Client: The target is a DUF2024 domain-containing protein from Alteromonadales: MQIHIYDTHVHTASGQYIHFDVLVNSDNVNQVDRYAKQYLASLGIQIDSIKQSRCNFCHSEAANPEVQNNITNHGHSIIRL

The starting antibody Fv, numbered sequentially along each chain, is: VH: QVQLQESGPGLVKPSETLSLTCTVSGFFSFLYGYHWVRQAPGKGLEWLGVIYLSGSTNYNTPFTSRLTISVDTSKNQFSLKLSSVTAADTAVYYCARAVHFPLDHWGQGTLVTVSS VL: EIVLTQSPDFQSVTPKEKVTITCRASQSVDFFLHWYQQKPDQSPKLLIKHASILESGIPSRFSGSGSGTDFTLTINSLEAEDAATYYCQQSYESPSTFGQGTKLEIK

This is the structural model for those sequences.
Amino acid sequence: MQIHIYDTHVHTASGQYIHFDVLVNSDNVNQVDRYAKQYLASLGIQIDSIKQSRCNFCHSEAANPEVQNNITNHGHSIIRL
Amino acid sequence: QVQLQESGPGLVKPSETLSLTCTVSGFFSFLYGYHWVRQAPGKGLEWLGVIYLSGSTNYNTPFTSRLTISVDTSKNQFSLKLSSVTAADTAVYYCARAVHFPLDHWGQGTLVTVSS
Amino acid sequence: EIVLTQSPDFQSVTPKEKVTITCRASQSVDFFLHWYQQKPDQSPKLLIKHASILESGIPSRFSGSGSGTDFTLTINSLEAEDAATYYCQQSYESPSTFGQGTKLEIK
């Protein structure tokens, strides 16, 4: 399974920095922003607390088994950095 | 701990190909980009390019016709070839690693002199 | 490509003084600006990532600030070991580029 890695950086008003990758297959590249927001919500970070953010395509790779399972089951995988 | 070590010939003749290898001890992963950076004597740093374990590359614009970066995952190595070298390619060559940027781990550097 | 211009090119400084080095980008790089220290005959060393985040193991006398086009590296109470060349780097877009460097010497 080929995956596409999206490098995501978030700075909050309180001074937190959150750095994570959103990993998707080709079918879900249009969902990356939604997946990033879901992950931030899971950390208790409200959208209105975000001062700056950026999410860009980095590169493509072959999925390892764990990432493949996450994409099959949830449409994406997250790696916090 | 991860460590990076450059190796290759320190002297290359003009018009020939400069060839270097970086050996990575420790974690060698699809998460990291593996980079080459050079520094001409008395000059600043110049980013050359990056490779990922898939073989995907991105090269600095003036080098796109002369530069090849490759990876050998079985040896935990990535390599640089720079063709048609001139005296302007004399530099210390560094290999480096990053998740994305910045470059958080650097090799010690190796001087390559281009001379007749 | 994005050009980074550092100021000053060179500065001779007294120990214990506050030192400020600037980096100006030709277009916005948001917070994707990093600072490196290079001592003579050594590899560059990461100091500050993403404009203001101190790398682990770096002394707290180093700090970074700025966003967009204007960035500052500050050294509070300079020490003799801080004599080095300092580089900024942008990672906002490919190709990644470095500033021309700022050399600090101790008086």
């Amino acid at each position: 399974m080929q995956i596409h890695i999206y490098d995501t950086h978030v700075h909050t008003a309180s001074g937190q920095y959150i750095h994570f990758d959103v990993l998707v297959n080709s079918d879900n590249v249009n969902q990356v922003d939604r997946y990033a927001k879901q992950y931030l919500a899971s950390l208790g970070i409200q959208i209105d607390s975000i001062k700056q953010s950026r999410c860009n395509f980095c590169h493509s790779e072959a999925a390892n088994p764990e990432v493949q399972n996450n994409i099959t089951n949830h449409g994406h995988s997250i790696i916090r950095l | 701990q991860v460590q990076l070590q450059e190796s290759g010939p320190g002297l290359v003749k003009p018009s020939e190909t400069l060839s270097l290898t970086c050996t990575v001890s420790g974690f060698f992963s699809f998460l990291y980009g593996y980079h080459w950076v050079r520094q001409a004597p008395g000059k600043g740093l110049e980013w050359l390019g990056v490779i990922y374990l898939s073989g995907s590359t991105n090269y600095n614009t003036p080098f796109t016709s002369r530069l090849t970066i490759s990876v050998d995952t079985s040896k935990n190595q990535f390599s640089l070839k720079l063709s048609s070298v001139t005296a302007a390619d004399t530099a210390v060559y560094y290999c480096a690693r990053a998740v994305h940027f910045p470059l958080d781990h650097w090799g010690q550097g190796t001087l390559v002199t281009v001379s007749s | 490509e994005i050009v980074l211009t550092q100021s000053p090119d060179f500065q001779s400084v007294t120990p214990k003084e506050k030192v400020t080095i600037t980096c100006r980008a030709s277009q916005s790089v948001d917070f994707f600006l990093h600072w490196y220290q290079q001592k003579p005959d050594q590899s560059p060393k990461l100091l500050i990532k993403h404009a203001s985040i101190l790398e682990s193991g770096i002394p707290s006398r180093f700090s970074g600030s700025g966003s967009g086009t204007d960035f500052t590296l500050t050294i509070n109470s300079l020490e003799a070991e801080d004599a080095a060349t300092y580089y900024c780097q942008q990672s906002y877009e490919s190709p990644s580029t470095f500033g021309q460097g700022t050399k600090l010497e101790i008086k």

Consultant: Every structure and every verdict on binding here comes from prediction, not measurement.

Client: What does heavy L31N do?

Consultant: The leucine rests against target I79. With asparagine, predicted binding is greatly reduced, and no reliable pose emerges. A polar amide probably suits this hydrophobic spot poorly.

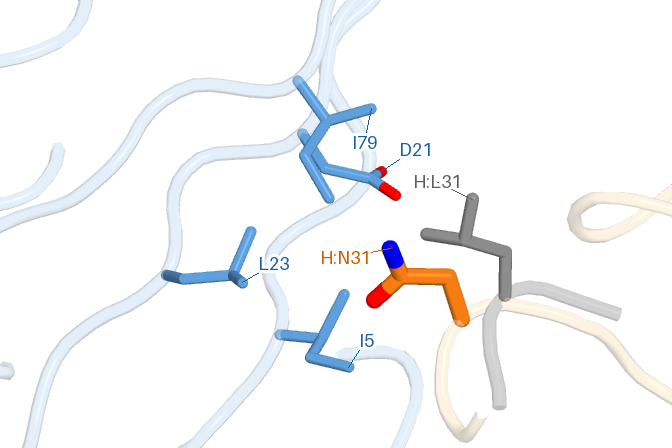
Heavy L31N, with the old side chain gray, the new one orange, and target I5, D21, L23 and I79 blue. Throughout, dashed lines are the polar contacts of just the one model drawn; the text counts only contacts that most of the models share.

Client: And heavy S54N?

Consultant: The serine hydrogen-bonds to the backbone of target S60, and touches target E61 while bonding to it through its own backbone. The mutation is expected to hurt. The pose is uncertain, but asparagine may be too long for that arrangement.

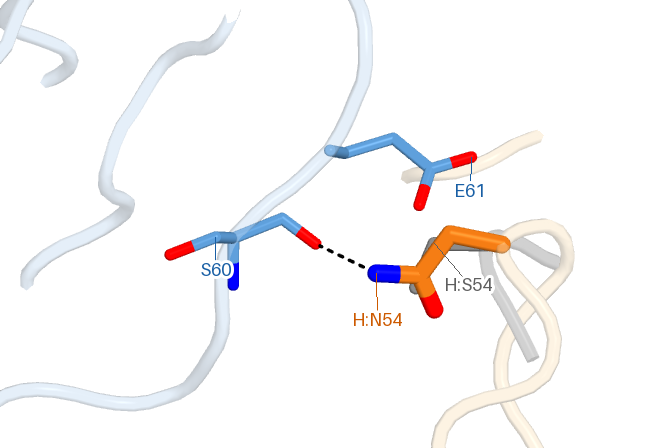
Heavy S54N beside target S60 and E61.

Client: What about heavy Y52L + heavy S54R + light H50T?

Consultant: Heavy Y52 lies against target C58 and H59, heavy S54 bonds to target S60 and E61, and light H50 meets target Y17. This design is predicted to weaken binding sharply. It has no dependable pose, and no single mutation can be blamed.

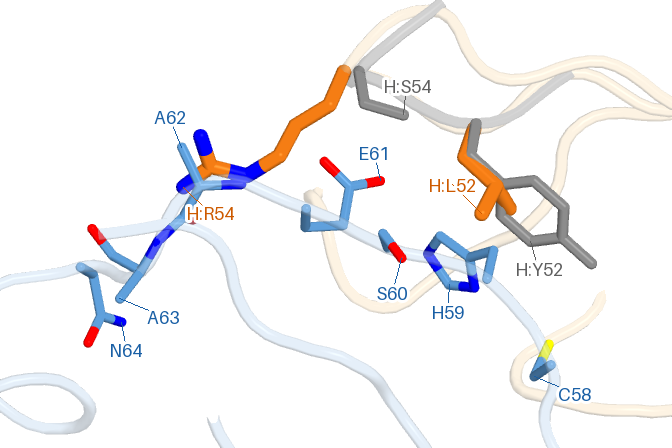
Heavy Y52L + heavy S54R overlaid on the earlier pose, with target C58 through N64.

Client: Heavy F30Y + heavy L31A + light Y92T?

Consultant: Heavy F30 touches target I5 and E61, and heavy L31 target I79. Light Y92 leans on target R54 and bonds to it through its own backbone. Predicted binding falls steeply, leaving the pose unresolved. Lost hydrophobic packing may contribute.

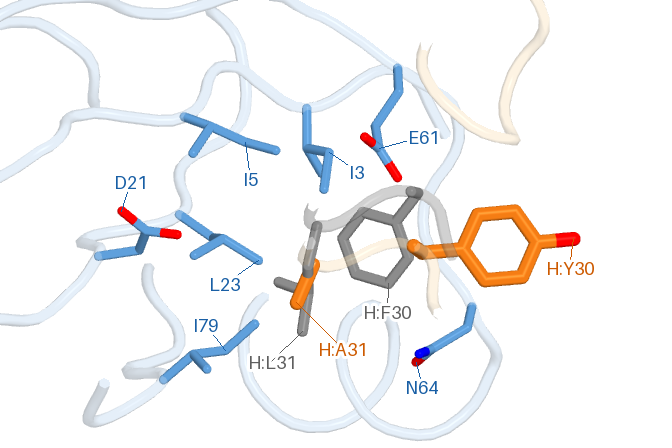
Heavy F30Y + heavy L31A among target I3, I5, D21, L23, E61, N64 and I79.

Client: How does heavy L31Y fare?

Consultant: Swapping the leucine at target I79 for tyrosine is expected to hurt. The new contacts are unclear, though the ring may be too bulky.

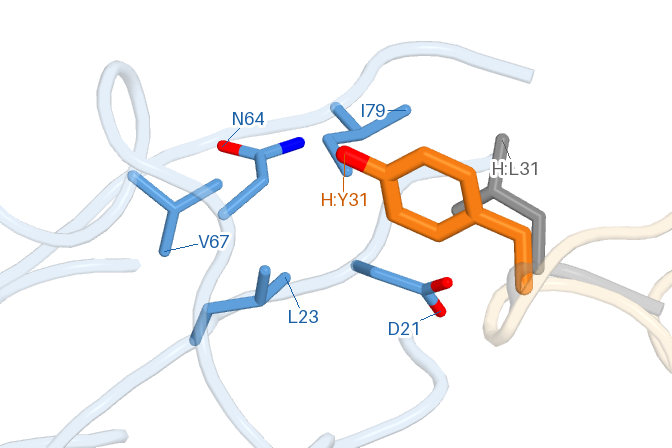
Heavy L31Y near target D21, L23, N64, V67 and I79.

Client: And heavy Y52F?

Consultant: This removes only the hydroxyl from the ring against target C58 and H59. Predicted binding is reduced, with no trustworthy pose. The hydroxyl seems to matter, but the contacts don't show why.

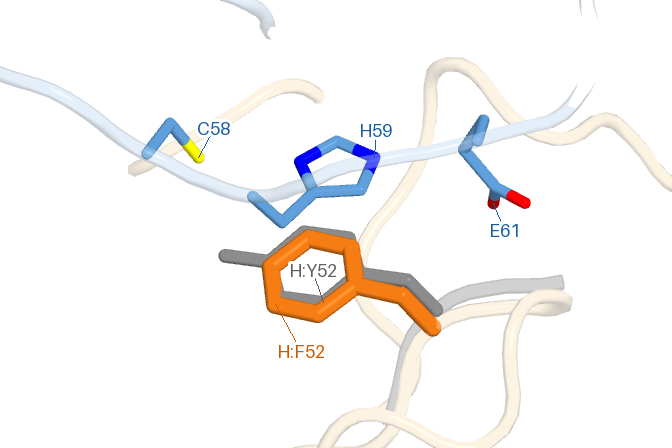
Heavy Y52F with target C58, H59 and E61.

Client: What of heavy Y52N + light F31Q + light H50T?

Consultant: These rings meet target C58 and H59, target H11 and Q52, and target Y17, respectively. Replacing them is expected to hurt badly. No pose is convincing, perhaps because so much flat packing surface goes at once.

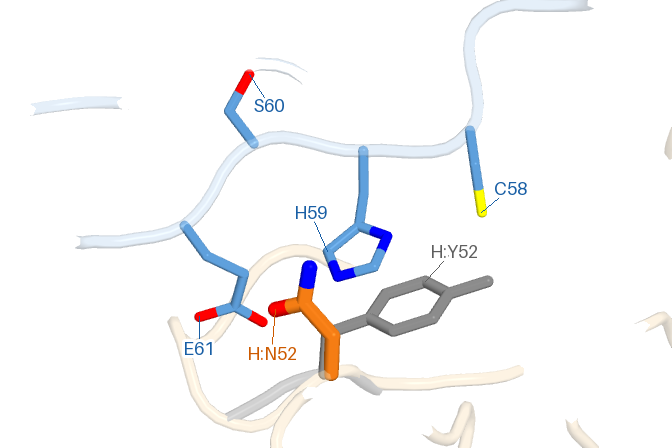
Heavy Y52N overlaid on the earlier pose, with target C58 through E61.

Client: Heavy F30E?

Consultant: The phenylalanine sits against target I5 and E61. Glutamate greatly reduces predicted binding. Its placement is uncertain, but it would plausibly put a charge beside the isoleucine and repel the target's glutamate.

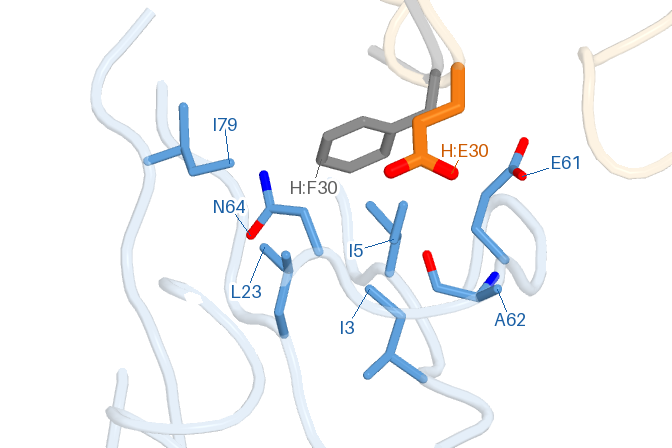
Heavy F30E overlaid on the earlier pose, near target I3, I5, L23, E61 and I79.

Client: What happens with heavy L53A?

Consultant: The leucine's backbone hydrogen-bonds to target E61. Predicted binding is essentially unchanged, so the starting sequence remains the working design. The pose shifts, but alanine keeps the bond, suggesting the side chain matters little.

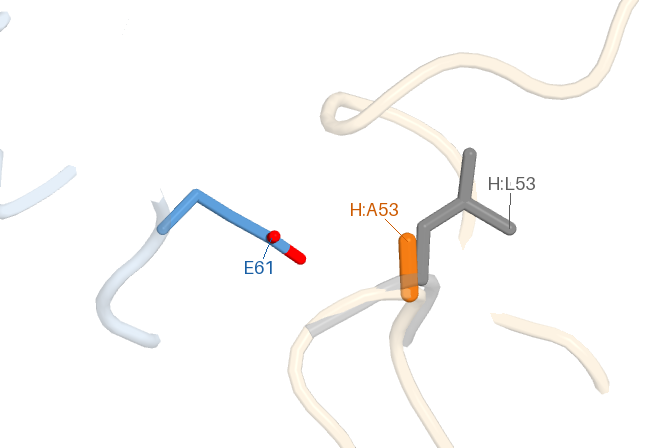
Heavy L53A beside target E61.

Client: And light F32R?

Consultant: The phenylalanine contacts target H9 and R54. Predicted binding stays about level, and the mutation isn't kept. Arginine still touches target H9 and forms a salt bridge with target D7, but light Y92 loses its backbone bond to target R54. Gain and loss may cancel.

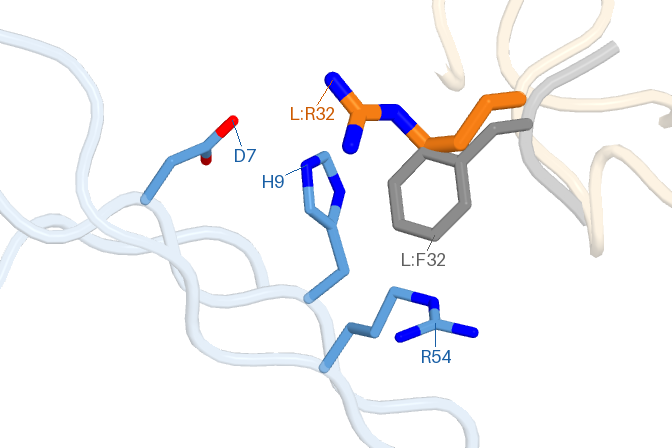
Light F32R with target D7, H9 and R54.

Client: What about light D30E?

Consultant: The aspartate forms a salt bridge with target R54. Predicted binding is improved, and the mutation joins the working design. Glutamate trades the bridge for a hydrogen bond to target Q52, presumably through its longer reach. Why that trade helps isn't evident.

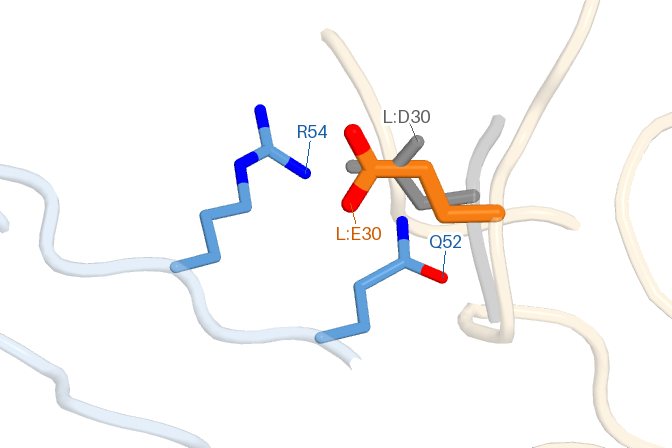
Light D30E with target Q52 and R54.

Client: Heavy L31Y + heavy Y52N + heavy V99T?

Consultant: The leucine touches target I79, the tyrosine target C58 and H59, and the valine target L81. Binding is predicted to be much weaker than in the working design, with no settled pose. Heavy L31Y was already unfavorable alone, and the other two may remove further packing.

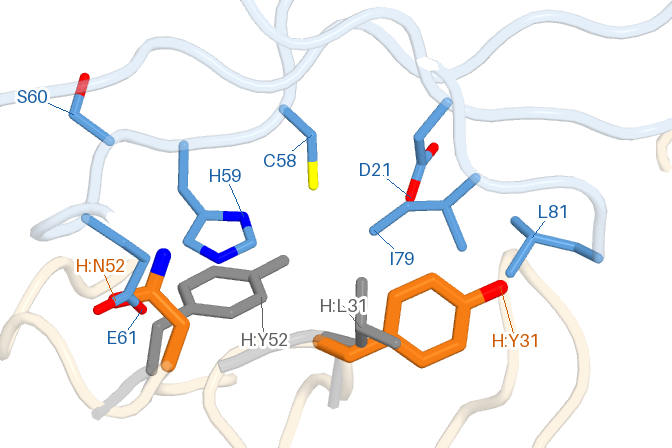
Heavy L31Y + heavy Y52N overlaid on the earlier pose, with target D21, C58 through E61, I79 and L81.

Client: And heavy Y52L + light F32L + light Y92W?

Consultant: Heavy Y52 covers target C58 and H59, light F32 meets target H9 and R54, and light Y92 touches and bonds to that same arginine. Predicted binding drops sharply, and the pose is unreliable. Losing the heavy-chain tyrosine is a plausible cause, though this design doesn't isolate it.

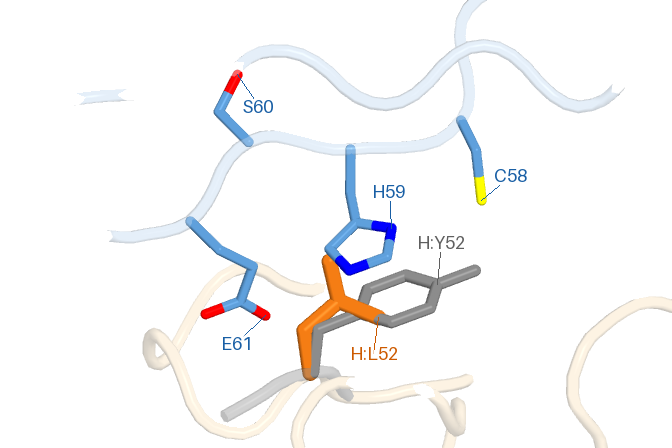
Heavy Y52L overlaid on the earlier pose, beside target C58 through E61.

Client: What does heavy V99R do?

Consultant: The valine touches only target L81. Arginine is predicted to strengthen binding and enters the working design. It keeps that contact, forms a salt bridge with target D21, and hydrogen-bonds to the backbone of target I79 and R80. Its stem probably stands in for valine while its charged tip reaches new polar partners.

Elsewhere, heavy F30 gains contact with target N64, light H50 meets target H9, and light E30 forms a salt bridge with target R54. Light Y92 loses its backbone bond to that arginine.

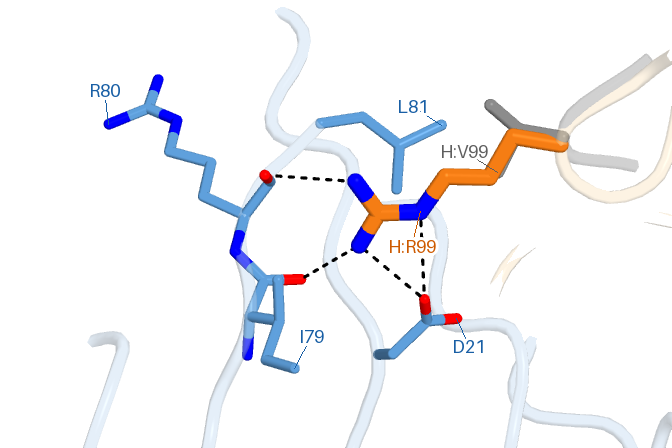
Heavy V99R with target D21, I79, R80 and L81.

Client: How about light F31H + light F32L + light Y92D?

Consultant: In the working design, light F31 touches target H9, H11 and Q52, light F32 touches target H9 and R54, and light Y92 has no consistent contact. The combination is expected to help, and all three are carried forward.

Light H31 stays against target H11 and hydrogen-bonds to target Q52, while light L32 stays on target R54. Light D92 holds that arginine with a salt bridge and a backbone hydrogen bond. These polar gains may outweigh the contacts with target H9 lost at light 31, 32 and 50, but the credit can't be divided.

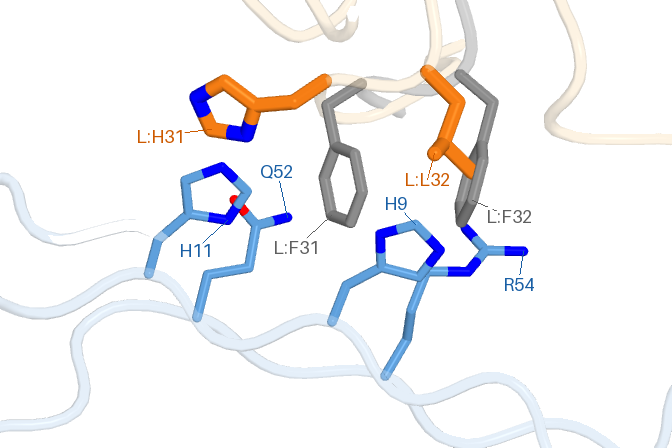
Light F31H + light F32L with target H9, H11, Q52 and R54.

Client: And heavy L31H?

Consultant: The leucine still rests on target I79. Histidine is predicted to weaken binding greatly and isn't kept. It maintains that contact, but neighboring heavy F30 loses target I5 and L23, along with its backbone bond to target H59. The polar ring likely unseats its neighbor.

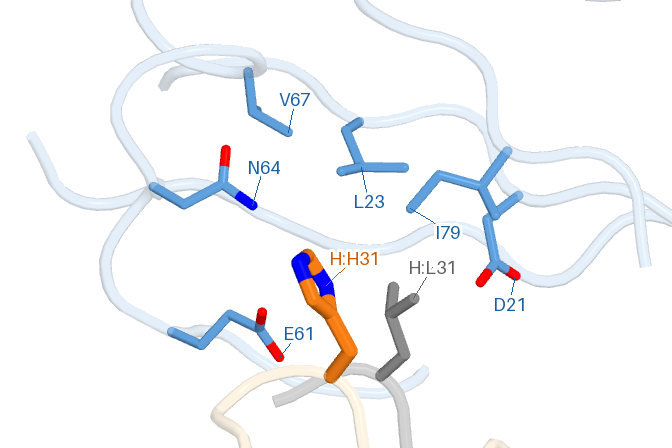
Heavy L31H among target D21, L23, E61, N64, V67 and I79.

Client: Which design is best overall?

Consultant: The one with heavy V99R + light D30E + light F31H + light F32L + light Y92D. Its predicted binding is greatly improved over the start, and its interface is modelled with confidence: VH: QVQLQESGPGLVKPSETLSLTCTVSGFFSFLYGYHWVRQAPGKGLEWLGVIYLSGSTNYNTPFTSRLTISVDTSKNQFSLKLSSVTAADTAVYYCARARHFPLDHWGQGTLVTVSS VL: EIVLTQSPDFQSVTPKEKVTITCRASQSVEHLLHWYQQKPDQSPKLLIKHASILESGIPSRFSGSGSGTDFTLTINSLEAEDAATYYCQQSDESPSTFGQGTKLEIK

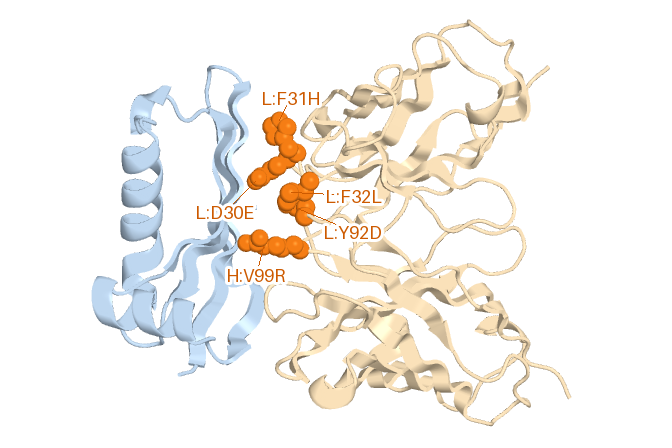
The final complex, with the target pale blue, the binder pale orange and the changed side chains as orange spheres.

Client: What does this target want from a binder?

Consultant: On the heavy chain, the predictions favor a hydrophobic pair: F30 against target I5 and L23, and L31 against target I79. They favor tyrosine at heavy 52 over target C58 and H59, and a small serine at heavy 54 bonding to target S60 and E61. Target D21 suits the long, positive heavy R99 and also hydrogen-bonds to heavy H100, which is untested by mutation.

On the light chain, they favor acidic E30 and D92 around target R54, with L32 packed against it and H31 bonding to target Q52. The last three are supported only as a set. Light H50 and I53 cover target Y17.

Heavy L53A and light F32R appear tolerated. The predictions argue against an acid at heavy 30, polar or bulky replacements at heavy 31, a larger residue at heavy 54, and removing even the hydroxyl of heavy Y52.